# Editing an antibody Fv against an archaeal GIY-YIG domain-containing protein

Target sequence: MDSNELSLLLKGISDWRPFTEYTIRRAPTRPGVYVIRMAGGRRFGRLRGESDILYIGSTEAKKGLRQRLRQYLHPGPTQWTNKRVNQLAKKYEMEVAWYPCDEAGNLEHQLLRRYLEQHDELPPLNHASRKRLKKTLVETIKVSDEGIPEGFSVNNED

Starting Fv: VH: QVQLQQPGTELVNPGASLKMSCKTSGYNFTYAQIHWVKQTPGQGLEWIGAIIVLLEFTSYSQKFKGKATLTTDTSSSTAYMQLSSLTSEDSAVYYCARLEPTGEIYWGQGTSVTVSS VL: QIVLTQSPSSLAVSVGEKVTLSCKSSQSLDYGFKNKNFLAWYQQKSGRSPKLLLHWYNTRASGVPDRFTGSGSGTDFTLTISSVKAEDLAVYYCQQDVVLRWTFGGGTKLEIK

Backbone model:
Amino acid sequence: MDSNELSLLLKGISDWRPFTEYTIRRAPTRPGVYVIRMAGGRRFGRLRGESDILYIGSTEAKKGLRQRLRQYLHPGPTQWTNKRVNQLAKKYEMEVAWYPCDEAGNLEHQLLRRYLEQHDELPPLNHASRKRLKKTLVETIKVSDEGIPEGFSVNNED
Amino acid sequence: QVQLQQPGTELVNPGASLKMSCKTSGYNFTYAQIHWVKQTPGQGLEWIGAIIVLLEFTSYSQKFKGKATLTTDTSSSTAYMQLSSLTSEDSAVYYCARLEPTGEIYWGQGTSVTVSS
Amino acid sequence: QIVLTQSPSSLAVSVGEKVTLSCKSSQSLDYGFKNKNFLAWYQQKSGRSPKLLLHWYNTRASGVPDRFTGSGSGTDFTLTISSVKAEDLAVYYCQQDVVLRWTFGGGTKLEIK
Repeated sequence: MDSNELSLLLKGISDWRPFTEYTIRRAPTRPGVYVIRMAGGRRFGRLRGESDILYIGSTEAKKGLRQRLRQYLHPGPTQWTNKRVNQLAKKYEMEVAWYPCDEAGNLEHQLLRRYLEQHDELPPLNHASRKRLKKTLVETIKVSDEGIPEGFSVNNED
Repeated sequence: QVQLQQPGTELVNPGASLKMSCKTSGYNFTYAQIHWVKQTPGQGLEWIGAIIVLLEFTSYSQKFKGKATLTTDTSSSTAYMQLSSLTSEDSAVYYCARLEPTGEIYWGQGTSVTVSS
Repeated sequence: QIVLTQSPSSLAVSVGEKVTLSCKSSQSLDYGFKNKNFLAWYQQKSGRSPKLLLHWYNTRASGVPDRFTGSGSGTDFTLTISSVKAEDLAVYYCQQDVVLRWTFGGGTKLEIK
């Protein structure tokens, strides 16, 4: 699953815009799914295939996508994923798109399931869910200082 | 040029279940988003639910939760809606519609369902 | 949950007249950088399926004549028929198509004198 497949699946997904305060201030105050990708058509290897998607998330909170996305730009002291995304946004051009919807948590789960089926691992910044992958097919992804995960090929016939 | 084919009529008994089909033509059924709509004669349009085919992700109107079930068969490029525990209030025309990435929406011709009294 | 209110409920006009139909949403239909409102307009002739006229409030679907135009923003939307033809006899529906949850207005019946 890459950003092109997402655009086919999620008709009405927003344009891909730089992951910045300006962009996020324009996000809706509604529940939905959001996706973070590498800008400029840059792709990176997965255990199986390749992708440009760094993170898939959701919010069902009433303050919605805007509030959730701001937390990545203003991470709390213990919010490791938010801090990691913030660091990568300063080093690389990252883009965000959103998809306002009800049942956003369930949609996020199905998108992550599809990604896992295609790549045998979750997006690099979805750290917490990686522990539930089939361990014989998945290794911990090394995330470099450049924010591009170092994957390696495994036999995908399984 | 997406086309959606639905059976024209269905006559069913009260209390039965009905599974109606929506066979699509055109490209990329697995990326399709299929919506279902009810219209009672002389009334407006009422949304039932939708399915994103590849994800098997369904969303339902609150009124139709537990009443309608949406599924697909990708090998035949066909979407299905099952209505359970039919009553005379379920007598209506049921449309399927396909939403395209362009924002265009293509409609089937509708299935007229009559629940015999 | 979004409610769409259409007005008038019906009207009769002569061929060649300009017609303006209103659709009001209980919530804004503008969802970010697309600068598009998730509202569609349909024409439904008796005994037929709905036909899409406009999507994203003002974009004509393929094959729709340019006498059909859409305008508005946020919560207030308008379908305009610049010069009505006899073939425009139909019920017109607005629809919000915020992703995976649709809502329809009650419809406006257009009659030709």

The site on this GIY-YIG protein combined two helices, around L8 and L9 and from N106 to R114, with a strand running from W98 to P100. Charged loop residues included K11, D15, R17, R30, D102 and E103. The starting heavy chain mainly covered the two helices, while the light chain lay over the strand and loops and reached target T23 and R26.

Binder residues are labelled heavy or light and numbered sequentially along each chain, without an antibody numbering scheme. Every structure and outcome here was computed, and none was tested experimentally. Each round started from the best design so far, called the reference.

## Heavy CDR2 and light CDR1

In round 1, predicted binding with heavy L55Y worsened sharply. The leucine in heavy CDR2 had rested against target Q110, L111 and R114, with a backbone hydrogen bond to R113. With tyrosine, the Fv could not be placed reliably. This helical surface may suit a compact aliphatic group better than a long, rigid ring. The edit was dropped.

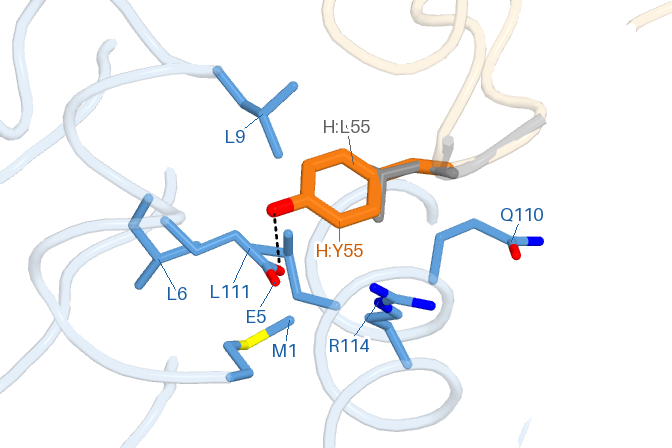
Heavy L55Y near target L9, Q110, L111 and R114, with the old side chain gray, the new one orange and target residues blue. Each close-up shows one of several predicted models, with close polar atoms joined by dashes; the description keeps to bonds found in a majority of the models.

Round 2 tried heavy A32T + light F33Y, which greatly weakened the modelled interaction. Heavy position 32 had no lasting contact either way. Light F33 had nestled among target R17, T23, R26 and W98, whereas the tyrosine lay against target S14, and light G32 gained a backbone-to-backbone hydrogen bond with target D15. The added hydroxyl may have fitted poorly beside W98, but neither edit was isolated. Both were discarded.

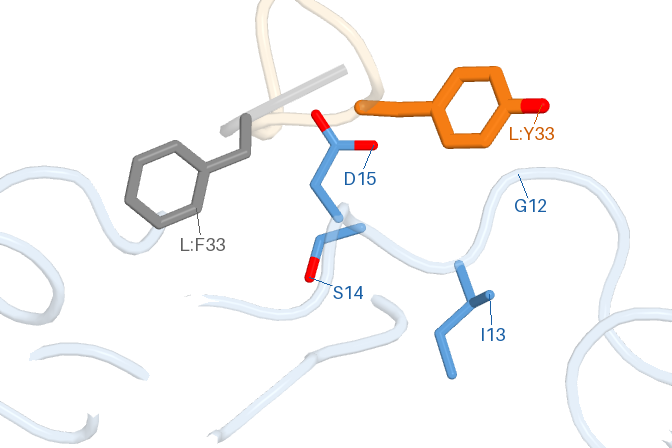
Light F33Y by target G12 to D15, with the old binder laid onto the new pose.

In round 3, heavy F57K + heavy P101L was predicted to be highly detrimental to binding. Heavy F57 had covered target N106, L107 and Q110, and heavy P101 in CDR3 had touched target L8. No dependable pose emerged. Trading a flat hydrophobic face for a charge could explain this, as could freeing a loop from its proline. The reference stood.

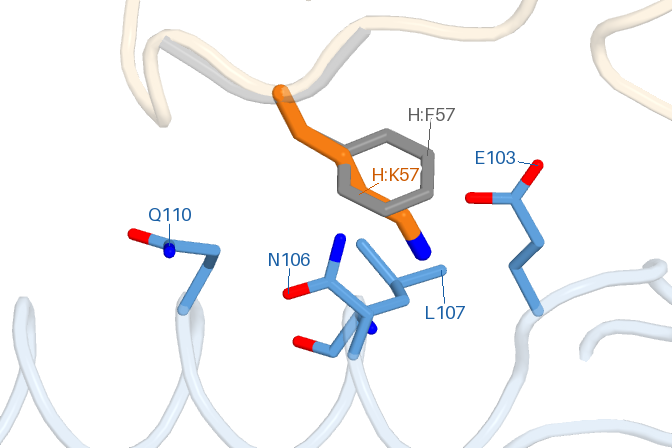
Heavy F57K by target E103, N106, L107 and Q110, with the variant laid onto the earlier pose.

In round 4, the computed interaction of the light F38Y variant gained strength over the reference. The phenylalanine had touched target G12, yet the tyrosine held no steady contact. Meanwhile light R101, already paired with target D102, packed against it and added a salt bridge to target E103. The benefit may therefore have been indirect, through better seating on this acidic loop. The variant became the reference.

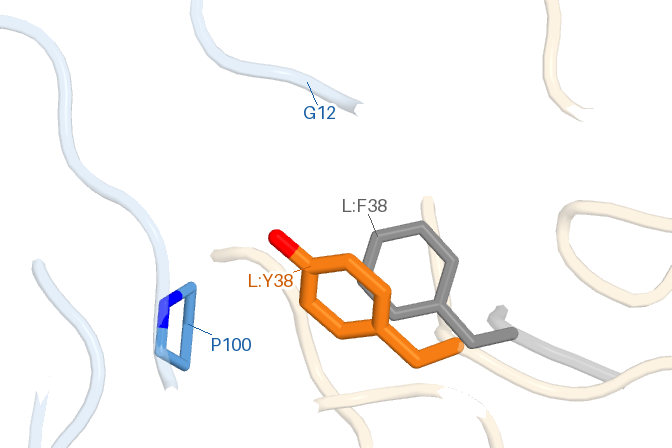
Light F38Y with target G12 and P100.

## The CDR3 loops and the heavy chain near target L9

Round 5 introduced heavy G103Q + light L100W, and expected affinity fell steeply. Heavy G103 had only grazed target K11, as light L100 had target Y99, but the variant found no convincing placement. Both edits added bulk, so crowding was plausible, as was a loss of glycine's backbone freedom. Neither was kept.

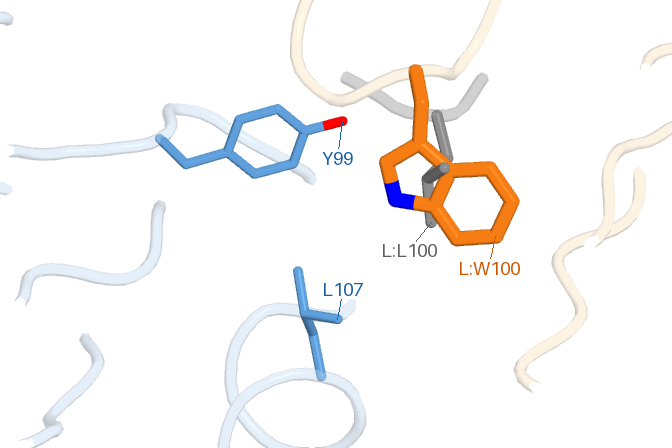
Light L100W by target Y99 and L107, with the variant laid onto the earlier pose.

Heavy Y31F, in round 6, was likely a major setback. This CDR1 ring still lay against target E5, L8 and L9, but without its hydroxyl it lost the hydrogen bond to E5. One reading was that a wholly nonpolar ring made a poor neighbour for the carboxylate, which need not mean that the bond itself was essential. The tyrosine stayed.

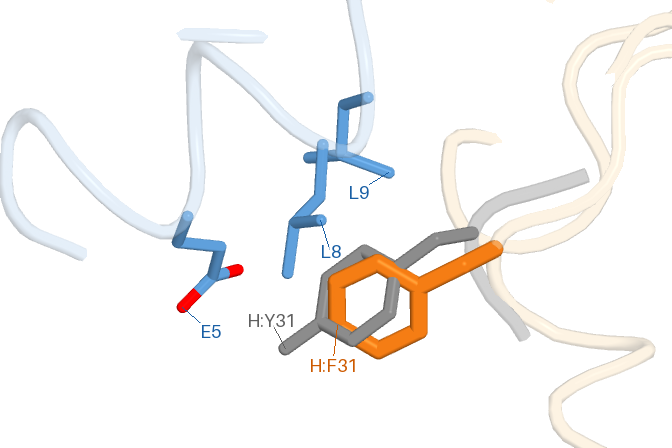
Heavy Y31F beside target E5, L8 and L9.

In round 7, modelled binding with heavy L54A + light V99T improved. Heavy L54 had leaned on target L9 and R114, while the alanine made a backbone hydrogen bond to R114. Light V99 had touched target P100 and C101, and the threonine kept only P100. Heavy F57 also reached target E103, although heavy Q33 lost a hydrogen bond to the target L9 backbone and light R101 lost its packing on target D102. A smaller side chain may have let heavy CDR2 settle against the helix, but the credit could not be divided. Both edits entered the reference.

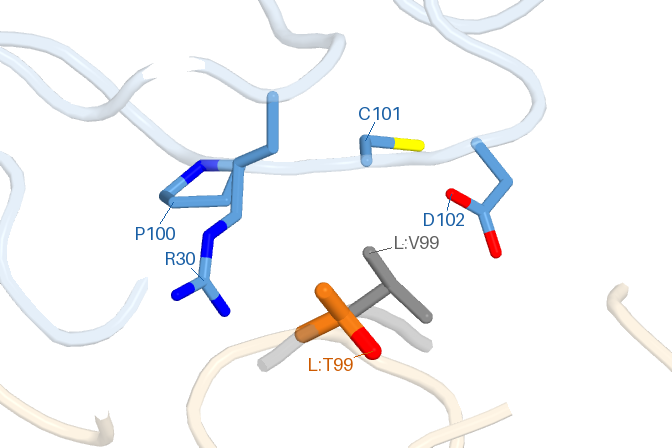
Light V99T with target R30, P100, C101 and D102.

## Light CDR1 and the strand at target W98 and Y99

Round 8 combined heavy I52Y + light F33R, which weakened the predicted interaction. Heavy I52 had skimmed target L9 and L10, and the tyrosine formed a hydrogen bond to target Y99. Light F33 had lain on target D15, R17 and W98, while the arginine bonded to the target K11 backbone. That lysine gained backbone hydrogen bonds with heavy Y31 and L99, but lost its salt bridge to light D97 and its packing with light Y38 and W56. The new bonds apparently did not repay these losses, and the pair was dropped.

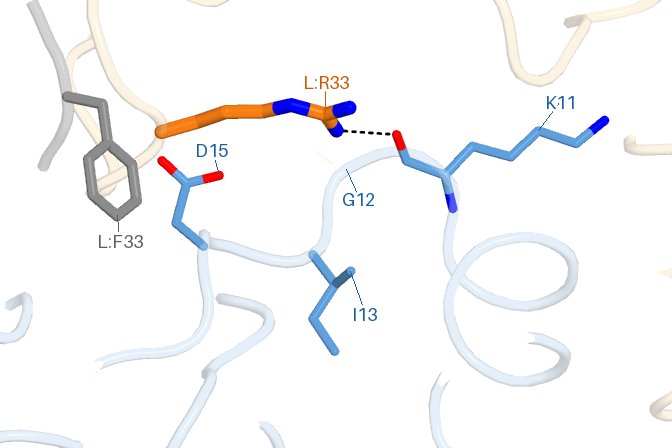
Light F33R by target K11, G12, I13 and D15, with the old binder laid onto the new pose.

For computed binding, round 9's light Y31F + light G32N was severely detrimental. Light Y31 had rested on target P28 and P100 with a backbone hydrogen bond to W98, and light G32 had made one to target R26. The pose moved, leaving the phenylalanine brushing target L8 and L9 and the asparagine without a stable partner. Light F33 left target W98, light Y38 left target K11, and heavy L55 lost its bond to target R113. A changed loop shape may have unseated both chains. The reference was retained.

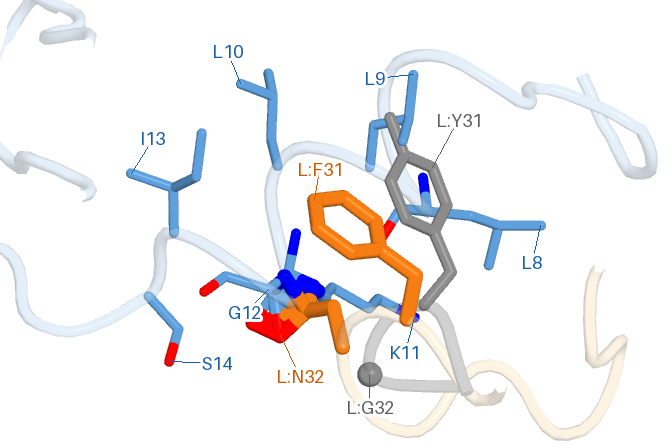
Light Y31F + light G32N by target L8 to S14, with the old binder laid onto the new pose.

In round 10, the heavy Q33E variant lost much predicted strength against the reference. The glutamine had made only faint contact with target L9 and Y99, yet the similarly sized glutamate gave no trustworthy pose. The likely cost was placing a negative charge against an uncharged, largely hydrophobic patch. The edit was discarded.

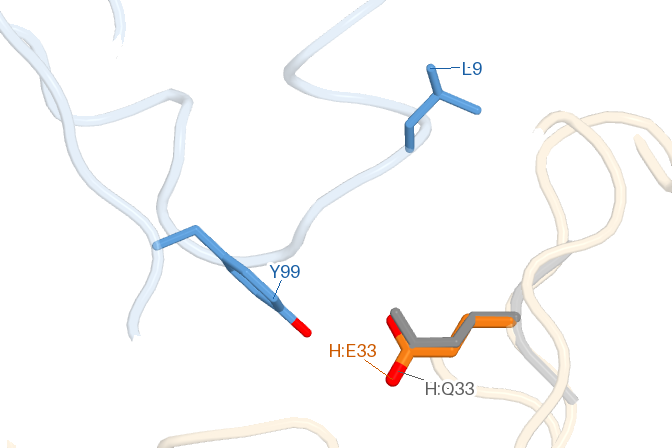
Heavy Q33E by target L9 and Y99, with the variant laid onto the earlier pose.

With light F33W + light K36Y in round 11, expected affinity held about steady. The tryptophan kept the phenylalanine's contacts with target D15, R17 and W98, extended to T23 and R26, and added a backbone hydrogen bond to D15. Light K36 had scarcely reached target D15, and the tyrosine had no persistent contact. Wider coverage brought the pair no net gain, so the reference stood.

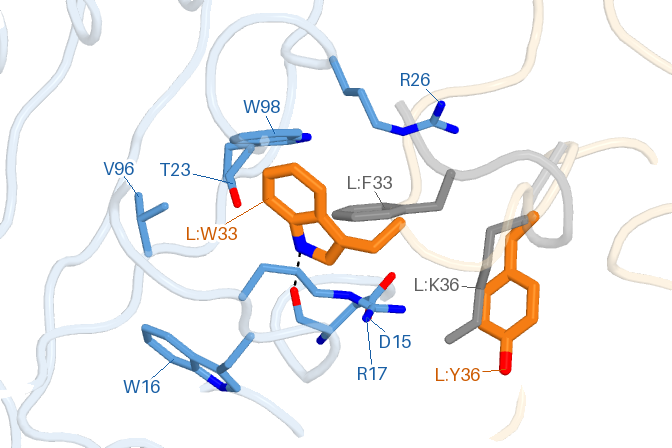
Light F33W + light K36Y with target D15, R17, T23, R26 and W98.

Light Y31F alone, in round 12, was likely a large setback and was not kept. The tyrosine's seat among target P28, W98 and P100 gave way to an uncertain pose. This edit could thus have accounted for round 9 without light G32N. The contacts did not explain why, since the tyrosine's hydrogen bond in the reference was a backbone one.

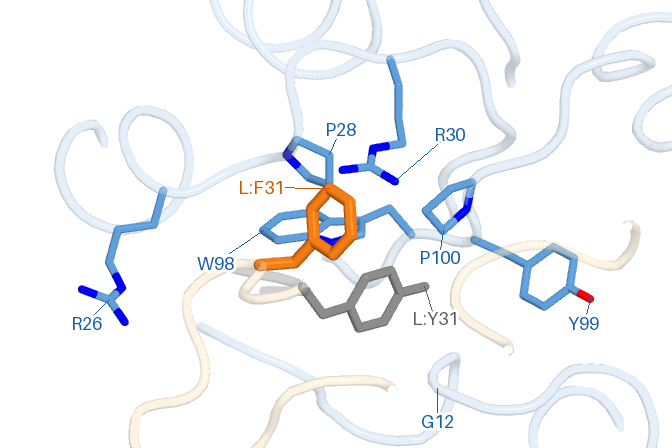
Light Y31F by target P28, R30, W98 and P100, with the variant laid onto the earlier pose.

## The heavy loops at target E103, L8 and K11

In round 13, predicted binding with heavy F57Y + heavy S59E held. The new ring stayed on target N106, L107 and Q110 and exchanged packing on E103 for a hydrogen bond to its backbone. Heavy S59 had hydrogen-bonded to target E103, whereas the glutamate put a like charge beside it. Heavy Q33 regained its bond to the target L9 backbone, and heavy L55 lost its bond to target R113. Gains and penalties may have cancelled, and neither edit was adopted.

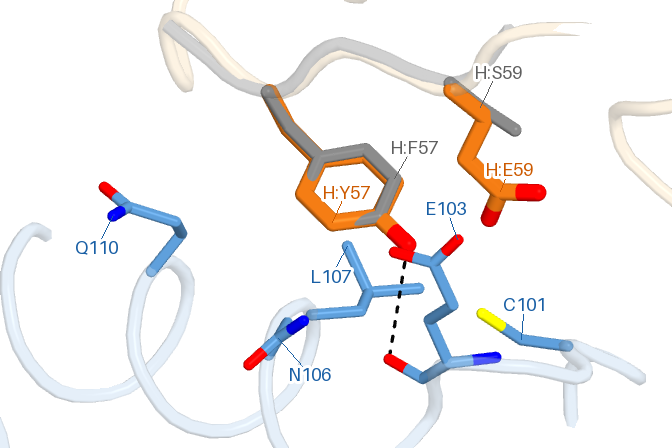
Heavy F57Y + heavy S59E with target E103, N106, L107 and Q110.

Round 14 made heavy Y31N + light S28E, which left the modelled interaction about as strong as before. The asparagine touched only target L8, giving up the tyrosine's contacts with E5 and L9, while heavy Q33, A54 and L55 picked up target L9. Light position 28 lost a marginal contact with target R30. The E5 hydrogen bond was evidently dispensable here, perhaps because asparagine remained polar and other residues compensated. The reference was unchanged.

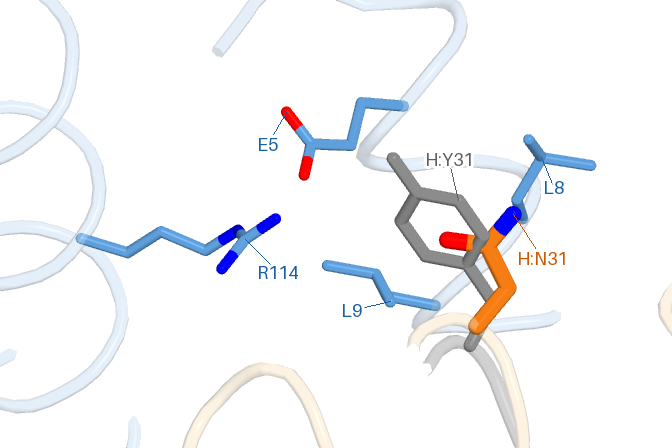
Heavy Y31N with target E5, L8, L9 and R114.

In round 15, heavy P101F + light S28M was neutral for computed binding. Phenylalanine met target L8 as proline had, and methionine lost the serine's slight touch on target R30. Light V98 also came off target P100. The pair was not carried forward, but it suggested that heavy CDR3 did not need its proline, shifting suspicion for round 3 toward heavy F57K.

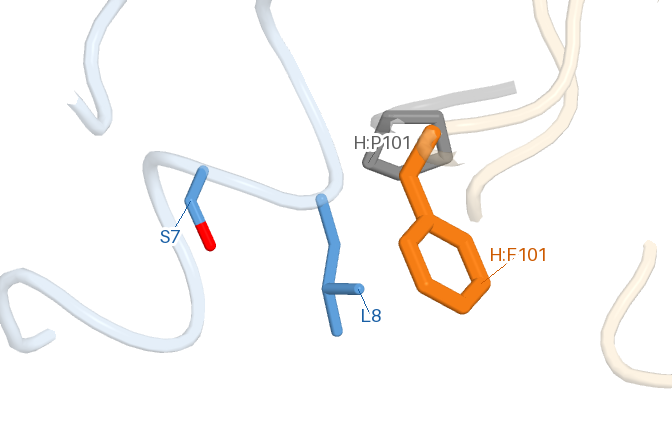
Heavy P101F beside target S7 and L8.

In round 16, the heavy L99Q variant roughly kept the reference's predicted strength. Both side chains lay along target K11, whose long hydrocarbon stem could plausibly accept either. Light D97 gained a backbone hydrogen bond to that lysine as light W56 lost contact with it. Heavy Q33 bonded to the target L9 backbone, and light T99 reached target C101. The leucine stayed.

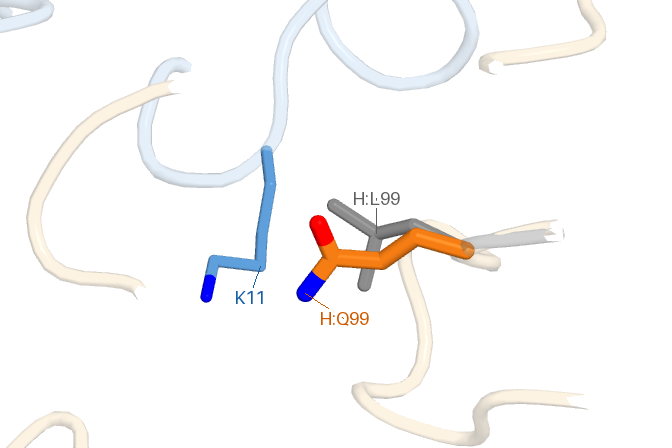
Heavy L99Q beside target K11.

## The light loops around target P100

Round 17 brought in light Y31D + light L100M, and expected affinity rose. The aspartate gave up the tyrosine's contacts with target P28, W98 and P100 and only just reached target R17 and R26. Light L100 had brushed target Y99 and P100, and the methionine brushed Y99 alone. Heavy L55 gained target L9, while light Y38 left target K11 and light V98 no longer lay on target P100. Attraction between the aspartate and the arginines may have helped, but no salt bridge appeared there and the edits were not separated. Both were kept.

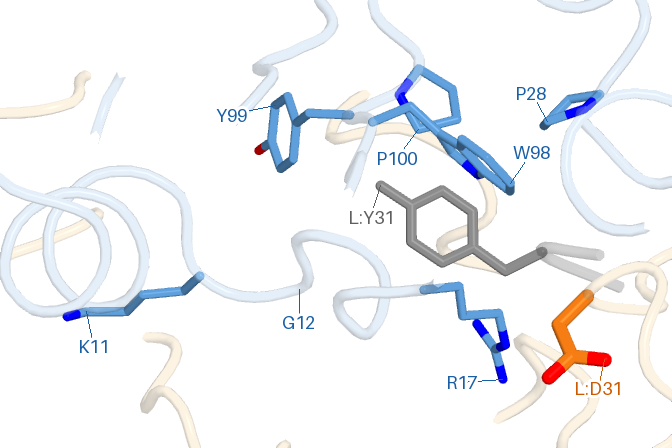
Light Y31D with target R17, P28, W98 and P100.

## The whole interface

The best design came from round 17 and carried heavy L54A with light Y31D + F38Y + V99T + L100M. It was predicted to bind far better than the starting Fv, with a confidently modelled interface.

Final Fv: VH: QVQLQQPGTELVNPGASLKMSCKTSGYNFTYAQIHWVKQTPGQGLEWIGAIIVALEFTSYSQKFKGKATLTTDTSSSTAYMQLSSLTSEDSAVYYCARLEPTGEIYWGQGTSVTVSS VL: QIVLTQSPSSLAVSVGEKVTLSCKSSQSLDDGFKNKNYLAWYQQKSGRSPKLLLHWYNTRASGVPDRFTGSGSGTDFTLTISSVKAEDLAVYYCQQDVTMRWTFGGGTKLEIK

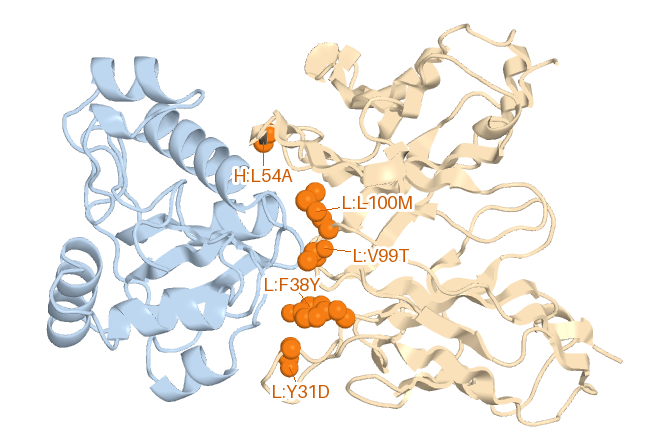
The final complex, with the target pale blue, the binder pale orange and side chains that differ from the start as orange spheres.

The predictions favored hydrophobic cover on the target helices: an aliphatic heavy L55 against L9, Q110, L111 and R114, an aromatic heavy 57 over N106 and L107, and heavy Y31 at E5, L8 and L9. Asparagine was tolerated at heavy 31 in a paired edit. Light 33 did best as phenylalanine or tryptophan beside target R17 and W98. Heavy 99 and 101 were more permissive, accepting glutamine and phenylalanine respectively.

Around these contacts, the favored design offered matching polar groups. Light R101 paired with target D102 and E103, and hydrogen bonds joined heavy S59 to target E103, heavy Q33 to target Y99, and light Q27 to target R30. Tyrosine was preferred at light 38. A small heavy 54 with threonine at light 99, and aspartate at light 31 with methionine at light 100, were supported only as pairs.

The predictions argued against tyrosine at heavy 55, glutamate at heavy 33, and phenylalanine at position 31 of either chain. Less certainly, because the edits had partners, they disfavored lysine at heavy 57, tyrosine or arginine at light 33, and added bulk at heavy 103 and light 100. Larger side chains and extra contacts did not by themselves raise predicted affinity.